# Fitting a minibinder to a DUF4280 protein

The starting design is a helical minibinder of 77 residues that rests its first and third helices on the target, a DUF4280 domain-containing protein from Bacteroidota.

Target: MGVLIQPEDGGTFEYIKDGATMICDKGSAPCQIKATKKVLTHNGVYSCSTIDKNPIVNTIDFAVCSITQKPCKGCISLLEWVDFKKDVFIEGKNALIDKTFINCAMGGKVQFLNSGQ

Starting design: GNNLSEAERDKAILGELADLMHELIDLLERHDPEARRVLARIRALIEQLSDPRRRRNFRIVMDDYEEYIDEEERARQ

Here is the predicted structure of the unmutated complex.
């Protein structure tokens, strides 16, 4: 077994950690998500899961919303995470990855700019 | 008043929803029990939207906030 072709691994995605930067395509400023659950990674950083969609607990706020012309904090209406890691769980909730996104009922799309690494 | 189109009425409702949700979130941050009353007003306003998909989406959001309130109340008991 001299040389093996290694399959492309999950190196095309990263798990989302506490402090990851988020944007809303209708917002005026990014924010940094704060993870709810306390499951540490190898580097002692908490990981985000599908439970992390409470604007108060998870500190999610994109400043001025271009749909309402009002502060995001006053109208943020997060629905359900999409494209999370379906086979990885953090305390019973699916892990988030860099391609994971969530829509706002007001009409915005929320995505990650980085994974918090 | 003049008659408004469905689209104009829905836009006005979305604006009012944004104001009420601001009040709701502010009350939740202060742990103010008035949050339930504002949430109920938001639920009533949601049902005036003409688009059934929008009604469903906002119901999902309000269910999440109500569960947050329930969890906080249980923690105090």
């Amino acid at each position: 077994m001299g040389v093996l072709i290694q399959p492309e691994d999950g190196g095309t995605f990263e798990y989302i950690k506490d402090g990851a930067t988020m944007i809303c395509d209708k917002g005026s400023a990014p924010c940094q998500i704060k993870a709810t659950k306390k499951v540490l990674t190898h580097n002692g950083v908490y990981s985000c899961s599908t439970i992390d969609k409470n604007p108060i607990v998870n500190t999610i706020d994109f400043a001025v919303c271009s749909i309402t012309q009002k502060p995001c904090k006053g109208c943020i209406s997060l629905l359900e995470w999409v494209d999370f890691k379906k086979d990885v769980f953090i305390e019973g909730k699916n892990a988030l990855i860099d391609k994971t996104f969530i829509n706002c009922a007001m009409g915005g799309k929320v995505q990650f700019l980085n994974s918090g690494q | 008043g003049n008659n408004l189109s469905e689209a104009e009425r829905d836009k006005a409702i979305l604006g009012e929803l944004a104001d009420l949700m601001h009040e709701l979130i502010d009350l939740l941050e202060r742990h103010d029990p008035e949050a339930r009353r504002v949430l109920a007003r938001i639920r009533a306003l949601i049902e005036q939207l003409s688009d059934p998909r929008r009604r469903r989406n906002f119901r999902i959001v309000m269910d999440d906030y109500e569960e947050y309130i329930d969890e906080e109340e249980r923690a105090r008991q």

Helix 1 lies along the target's Thr68, Lys70, Gly74 and Cys75, while helix 3 meets its Lys53, Ser77, Leu79, Ala105 and Met106. All structures and outcomes here are computed, not measured. Each step changes binder residues in the running best and is compared with that design.

## The edges of the interface

Step 1. What happens with asparagine in place of Asp19 and serine in place of Asp64, which form salt bridges with target Lys70 and Lys53, respectively?

Prediction: The pair is inferior by the score. Asn19 hydrogen-bonds to target Lys70, and Ser64 only grazes target Lys53. Losing either or both charge pairs probably explains the cost.

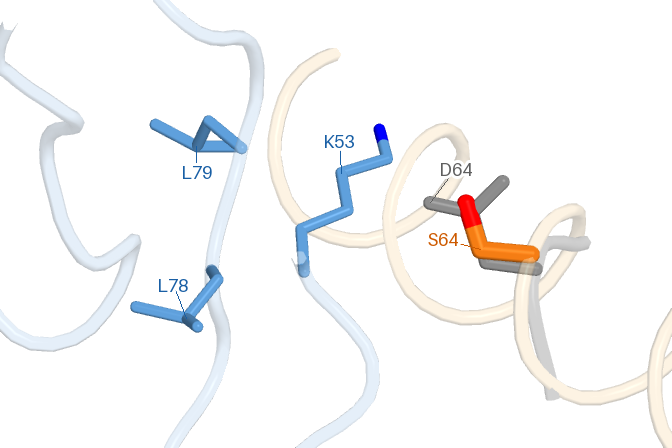
Serine in place of Asp64, with the old side chain gray, the new one orange, and target Lys53, Leu78 and Leu79 blue. Here and below, any dashes link polar atoms that lie close in one sampled model; the discussion ignores those that don't recur across predictions.

Step 2. What about glutamate in place of Ala18, which rests against target Thr68 and Lys70?

Prediction: The calculation disfavors it. Glu18 forms a salt bridge with target Lys70, but binder Phe58 loses target Ser77. A longer side chain here may disturb how the helices sit.

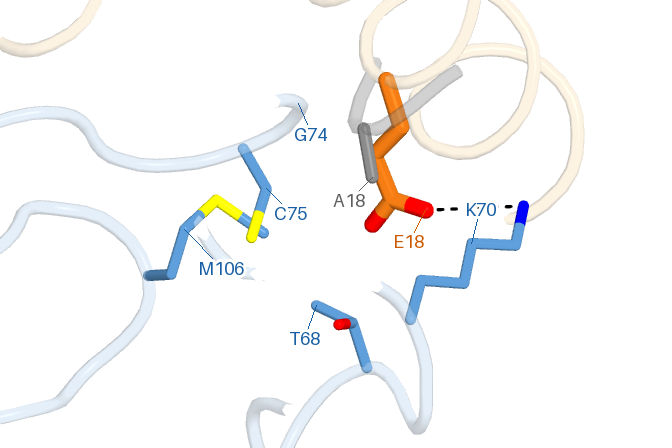
Glutamate in place of Ala18, near target Thr68, Lys70 and Cys75.

Step 3. Tyr68 touches target Val57, while Ala7 has no steady partner. What follows from threonine in place of Tyr68 and glutamate in place of Ala7?

Prediction: This design is superior by the score and becomes the running best. Neither new residue holds a target contact. Binder His22 gains a hydrogen bond to the backbone of target Lys73, while binder Glu29 loses its salt bridge to that lysine. The contacts leave the gain unexplained.

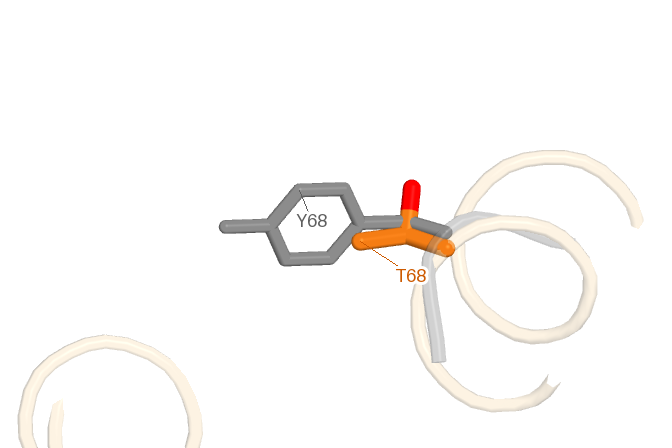
Threonine in place of Tyr68, with the old binder laid onto the new pose and no target residue close enough to draw.

## The middle of the two helices

Step 4. Leu17 grazes target Met106, and Ala18 now meets target Thr68, Lys70 and Cys75. How do valine in place of Leu17 and tyrosine in place of Ala18 fare?

Prediction: They are strongly disfavored by the calculation, and the binder cannot be placed reliably. Crowding at position 18 would fit the glutamate result, though valine may contribute.

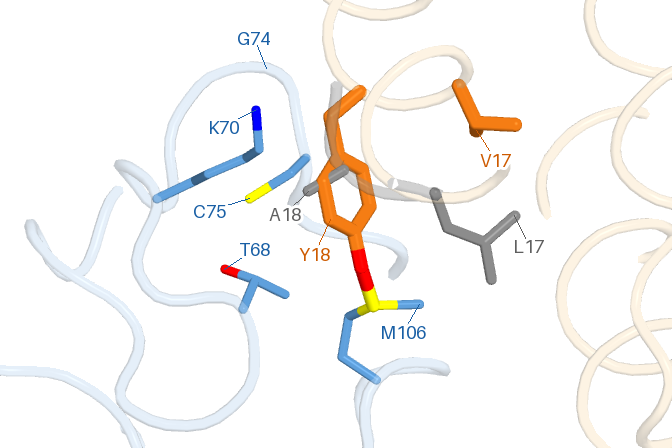
Tyrosine in place of Ala18 and valine in place of Leu17, near target Thr68, Lys70, Cys75 and Met106.

Step 5. What comes of tryptophan in place of Tyr65, which has no steady target contact in the running best?

Prediction: The calculation favors the change, and it is kept. Trp65 only brushes target Gly74, Cys75 and Ile76, but binder Leu14 and Met21 now lean on target Met106. The larger ring may help indirectly by adjusting the fit.

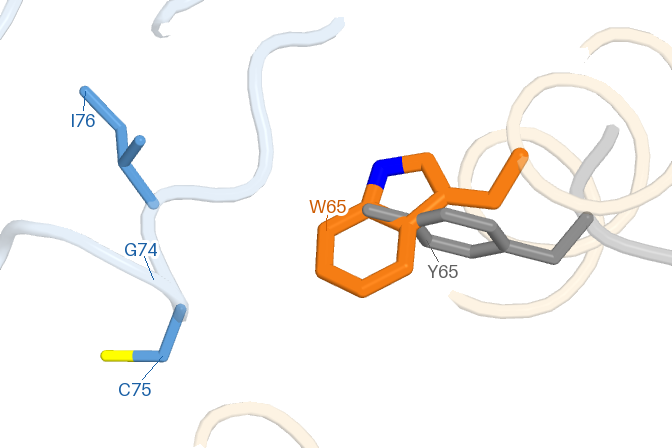
Tryptophan in place of Tyr65, beside target Gly74, Cys75 and Ile76.

Step 6. Phe58 lies against target Ala105 and Met106. What does glutamate in place of Phe58 do?

Prediction: The variant is far inferior by the score, with no dependable placement on the target. A carboxylate probably cannot replace a ring against these nonpolar residues.

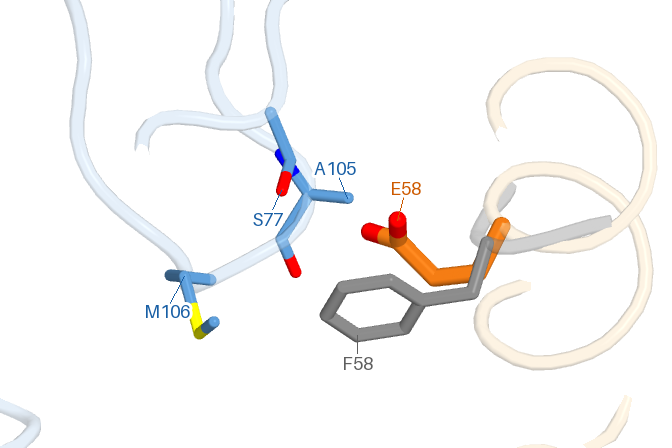
Glutamate in place of Phe58, laid onto the earlier pose beside target Ser77, Ala105 and Met106.

Step 7. Ile25 touches target Gly74, while Asn3 sits in a loop without steady target contact. What about tyrosine in place of Ile25 and histidine in place of Asn3?

Prediction: Superior by the score, this becomes the running best. Tyr25 meets target Gly74 and Ile76 and hydrogen-bonds to the latter's backbone. The backbones of binder Gly15 and His22 also gain hydrogen bonds. Since His3 makes no steady contact, tyrosine seems the likelier contributor, though neither change is tested alone.

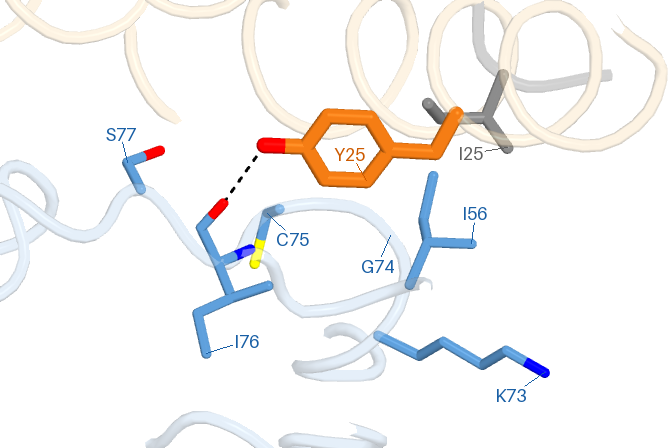
Tyrosine in place of Ile25, near target Ile56, Gly74 and Ile76.

Step 8. His22 shares a backbone hydrogen bond with target Gly74, and Phe58 covers target Ser77, Ala105 and Met106. What happens with phenylalanine in place of His22 and serine in place of Phe58?

Prediction: The calculation strongly disfavors the pair and finds no trustworthy arrangement. Losing the ring at position 58 could suffice, as step 6 suggests, but the effects are not separated.

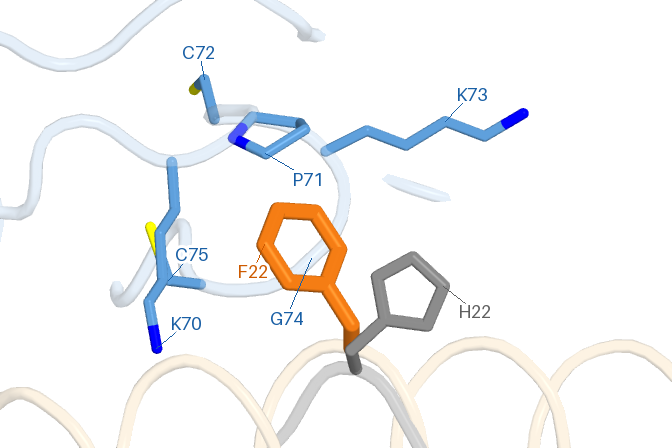
Phenylalanine in place of His22, laid onto the earlier pose along target Lys70 through Cys75.

## Helix 1 beside target Lys70 and Met106

Step 9. Leu14 rests on target Met106, and the backbone of Gly15 hydrogen-bonds to target Lys70. How do lysine in place of Leu14 and valine in place of Gly15 compare?

Prediction: By the score, they are far inferior. Lys14 touches target Met106 and bonds to its backbone, Val15 skims target Ile67 and Thr68, and binder Tyr25 loses target Ile76. Either change might be shifting the helix.

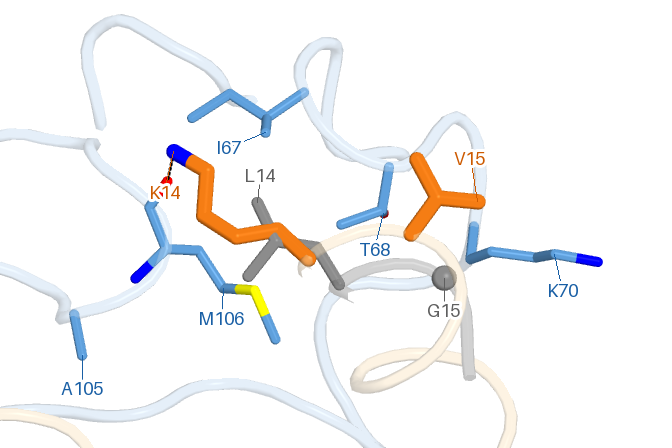
Lysine in place of Leu14 and valine in place of Gly15, near target Ile67, Thr68, Lys70 and Met106.

Step 10. What about only valine in place of Gly15, whose backbone bonds to target Lys70?

Prediction: The score is about level, so glycine stays. Val15 trades the hydrogen bond for packing against the same lysine, perhaps an even exchange.

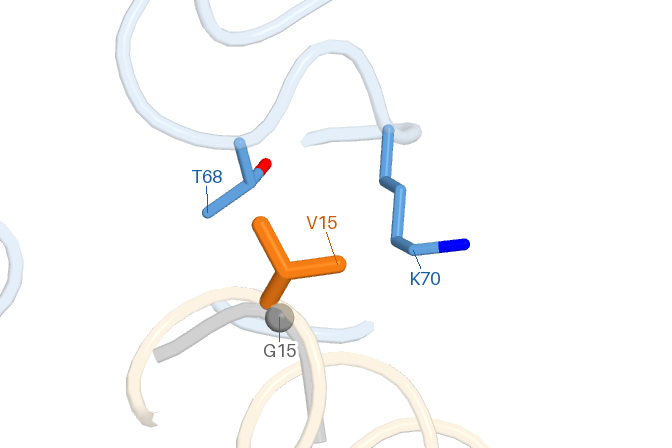
Valine in place of Gly15, beside target Thr68 and Lys70.

Step 11. And only lysine in place of Leu14, the neighbor of target Met106?

Prediction: This is heavily disfavored by the calculation, enough to account for step 9. Lys14 bonds to the backbone of target Met106 without packing against it, and binder Tyr25 again loses target Ile76. A hydrogen bond apparently does not make up for putting charge in a nonpolar contact.

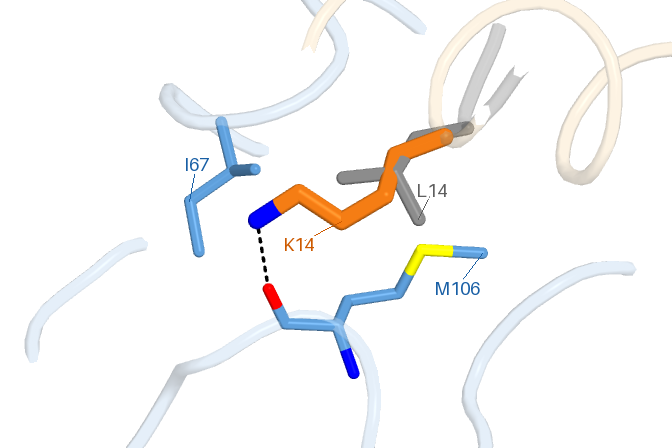
Lysine in place of Leu14, beside target Ile67 and Met106.

Step 12. Met21 touches target Cys75 and Ser77, and His22 meets target Gly74. What follows from phenylalanine in place of Met21 and methionine in place of His22?

Prediction: The calculation has no clear preference, and the running best stands. Phe21 reaches target Met106, while Met22 touches target Pro71 and keeps the backbone bond to target Gly74. That bond does not appear to need histidine.

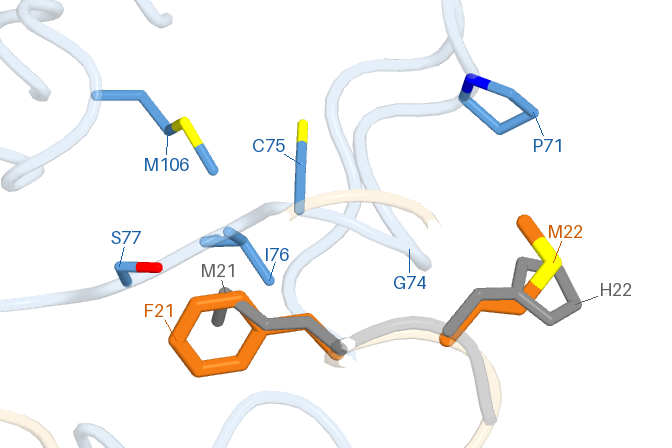
Phenylalanine in place of Met21 and methionine in place of His22, near target Pro71, Gly74, Cys75 and Met106.

## Helix 3 and the neighboring face of helix 1

Step 13. What does glutamine in place of Phe58 do where the ring meets target Ser77, Ala105 and Met106?

Prediction: It is far inferior by the score, leaving the binder's position uncertain. Glutamine is neutral, so charge alone is unlikely to explain step 6. Loss of the large nonpolar ring fits all the replacements tried here.

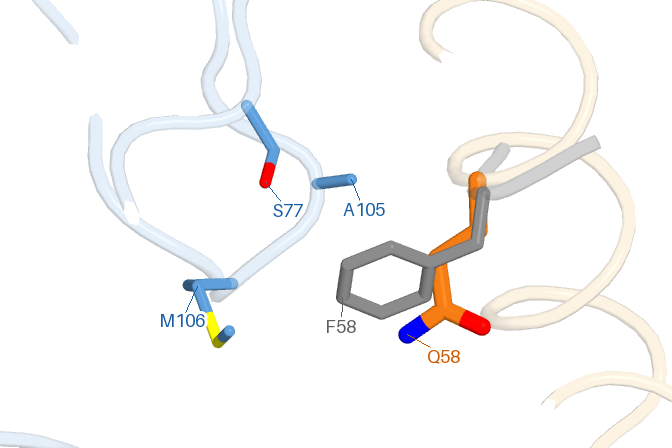
Glutamine in place of Phe58, laid onto the earlier pose near target Ser77, Ala105 and Met106.

Step 14. Leu14 contacts target Met106, and Asp19 pairs with target Lys70. How do isoleucine in place of Leu14 and glutamate in place of Asp19 fare?

Prediction: They roughly tie with the running best and are not kept. Ile14 only brushes target Met106, while Glu19 retains the salt bridge and adds packing. Preserving each position's chemistry probably softens the changes.

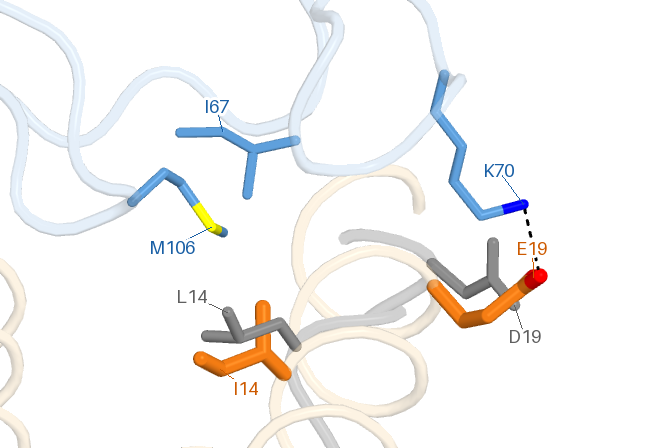
Isoleucine in place of Leu14 and glutamate in place of Asp19, near target Ile67, Lys70 and Met106.

Step 15. What comes of lysine in place of Gly15, the backbone partner of target Lys70?

Prediction: The calculation disfavors it. Lys15 loses that bond and rests on target Thr68. Since valine is tolerated, positive charge near target Lys70, or the extra length, may be responsible.

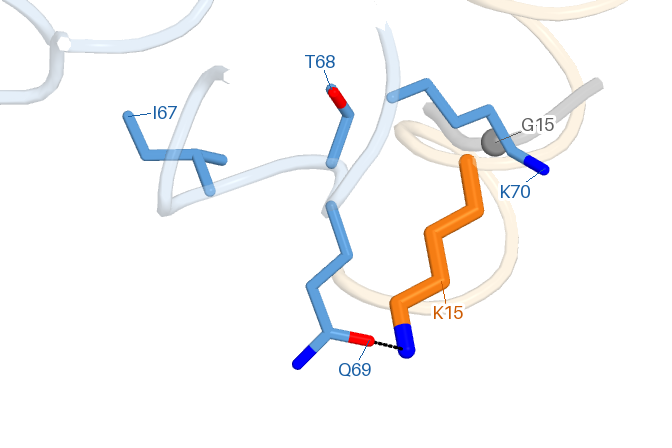
Lysine in place of Gly15, beside target Ile67 through Lys70.

Step 16. Asn57 touches target Leu79 and Ala105, and Val61 touches target Ser77. What happens with aspartate in place of Asn57 and isoleucine in place of Val61?

Prediction: The result is inferior by the score, and by a wide margin. Ile61 adds target Leu78 and Leu79, but Asp57 loses target Ala105 and binder Ile60 loses target Leu79. Charge beside a nonpolar patch, added bulk, or both may outweigh the new contacts.

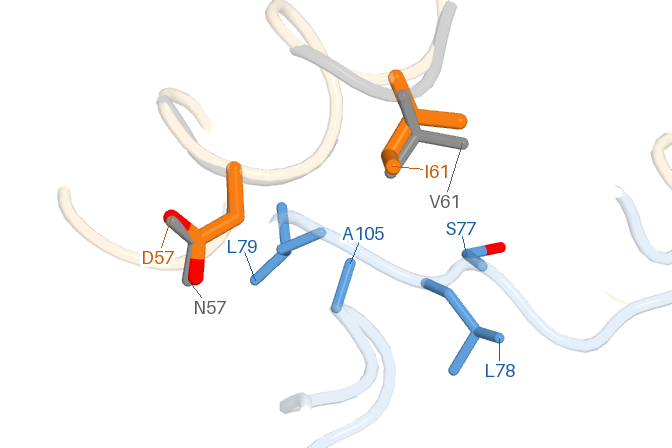
Isoleucine in place of Val61 and aspartate in place of Asn57, near target Ser77, Leu78, Leu79 and Ala105.

## The whole interface

The best design overall comes from step 7 and is far superior to the start by the score. It carries Glu7 and Thr68 from step 3, Trp65 from step 5, and His3 and Tyr25 from step 7. Its interface is confidently predicted, with binder Trp65 now against target Asn54, Pro55 and Ile56.

Final design: GNHLSEEERDKAILGELADLMHELYDLLERHDPEARRVLARIRALIEQLSDPRRRRNFRIVMDDWEETIDEEERARQ

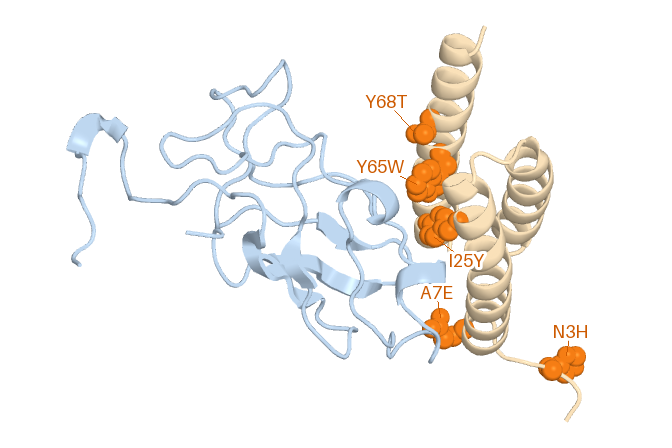
The final complex, with the target pale blue, the binder pale orange, and side chains that differ from the start as orange spheres.

The predictions favor nonpolar cover for target Met106, supplied by the binder's Phe58 and a leucine-like residue at position 14. They also favor tryptophan at binder position 65 and, on evidence from paired changes, tyrosine at 25 reaching the backbone of target Ile76 and acidic residues at 19 and 64 facing target lysines. Small alanine suits binder position 18, glycine or valine suits 15, and positions 21 and 22 tolerate a joint change to phenylalanine and methionine.

In the binder, the predictions argue against polar replacements for Phe58, lysine at 14 or 15, larger side chains at 18, and aspartate at 57 combined with isoleucine at 61.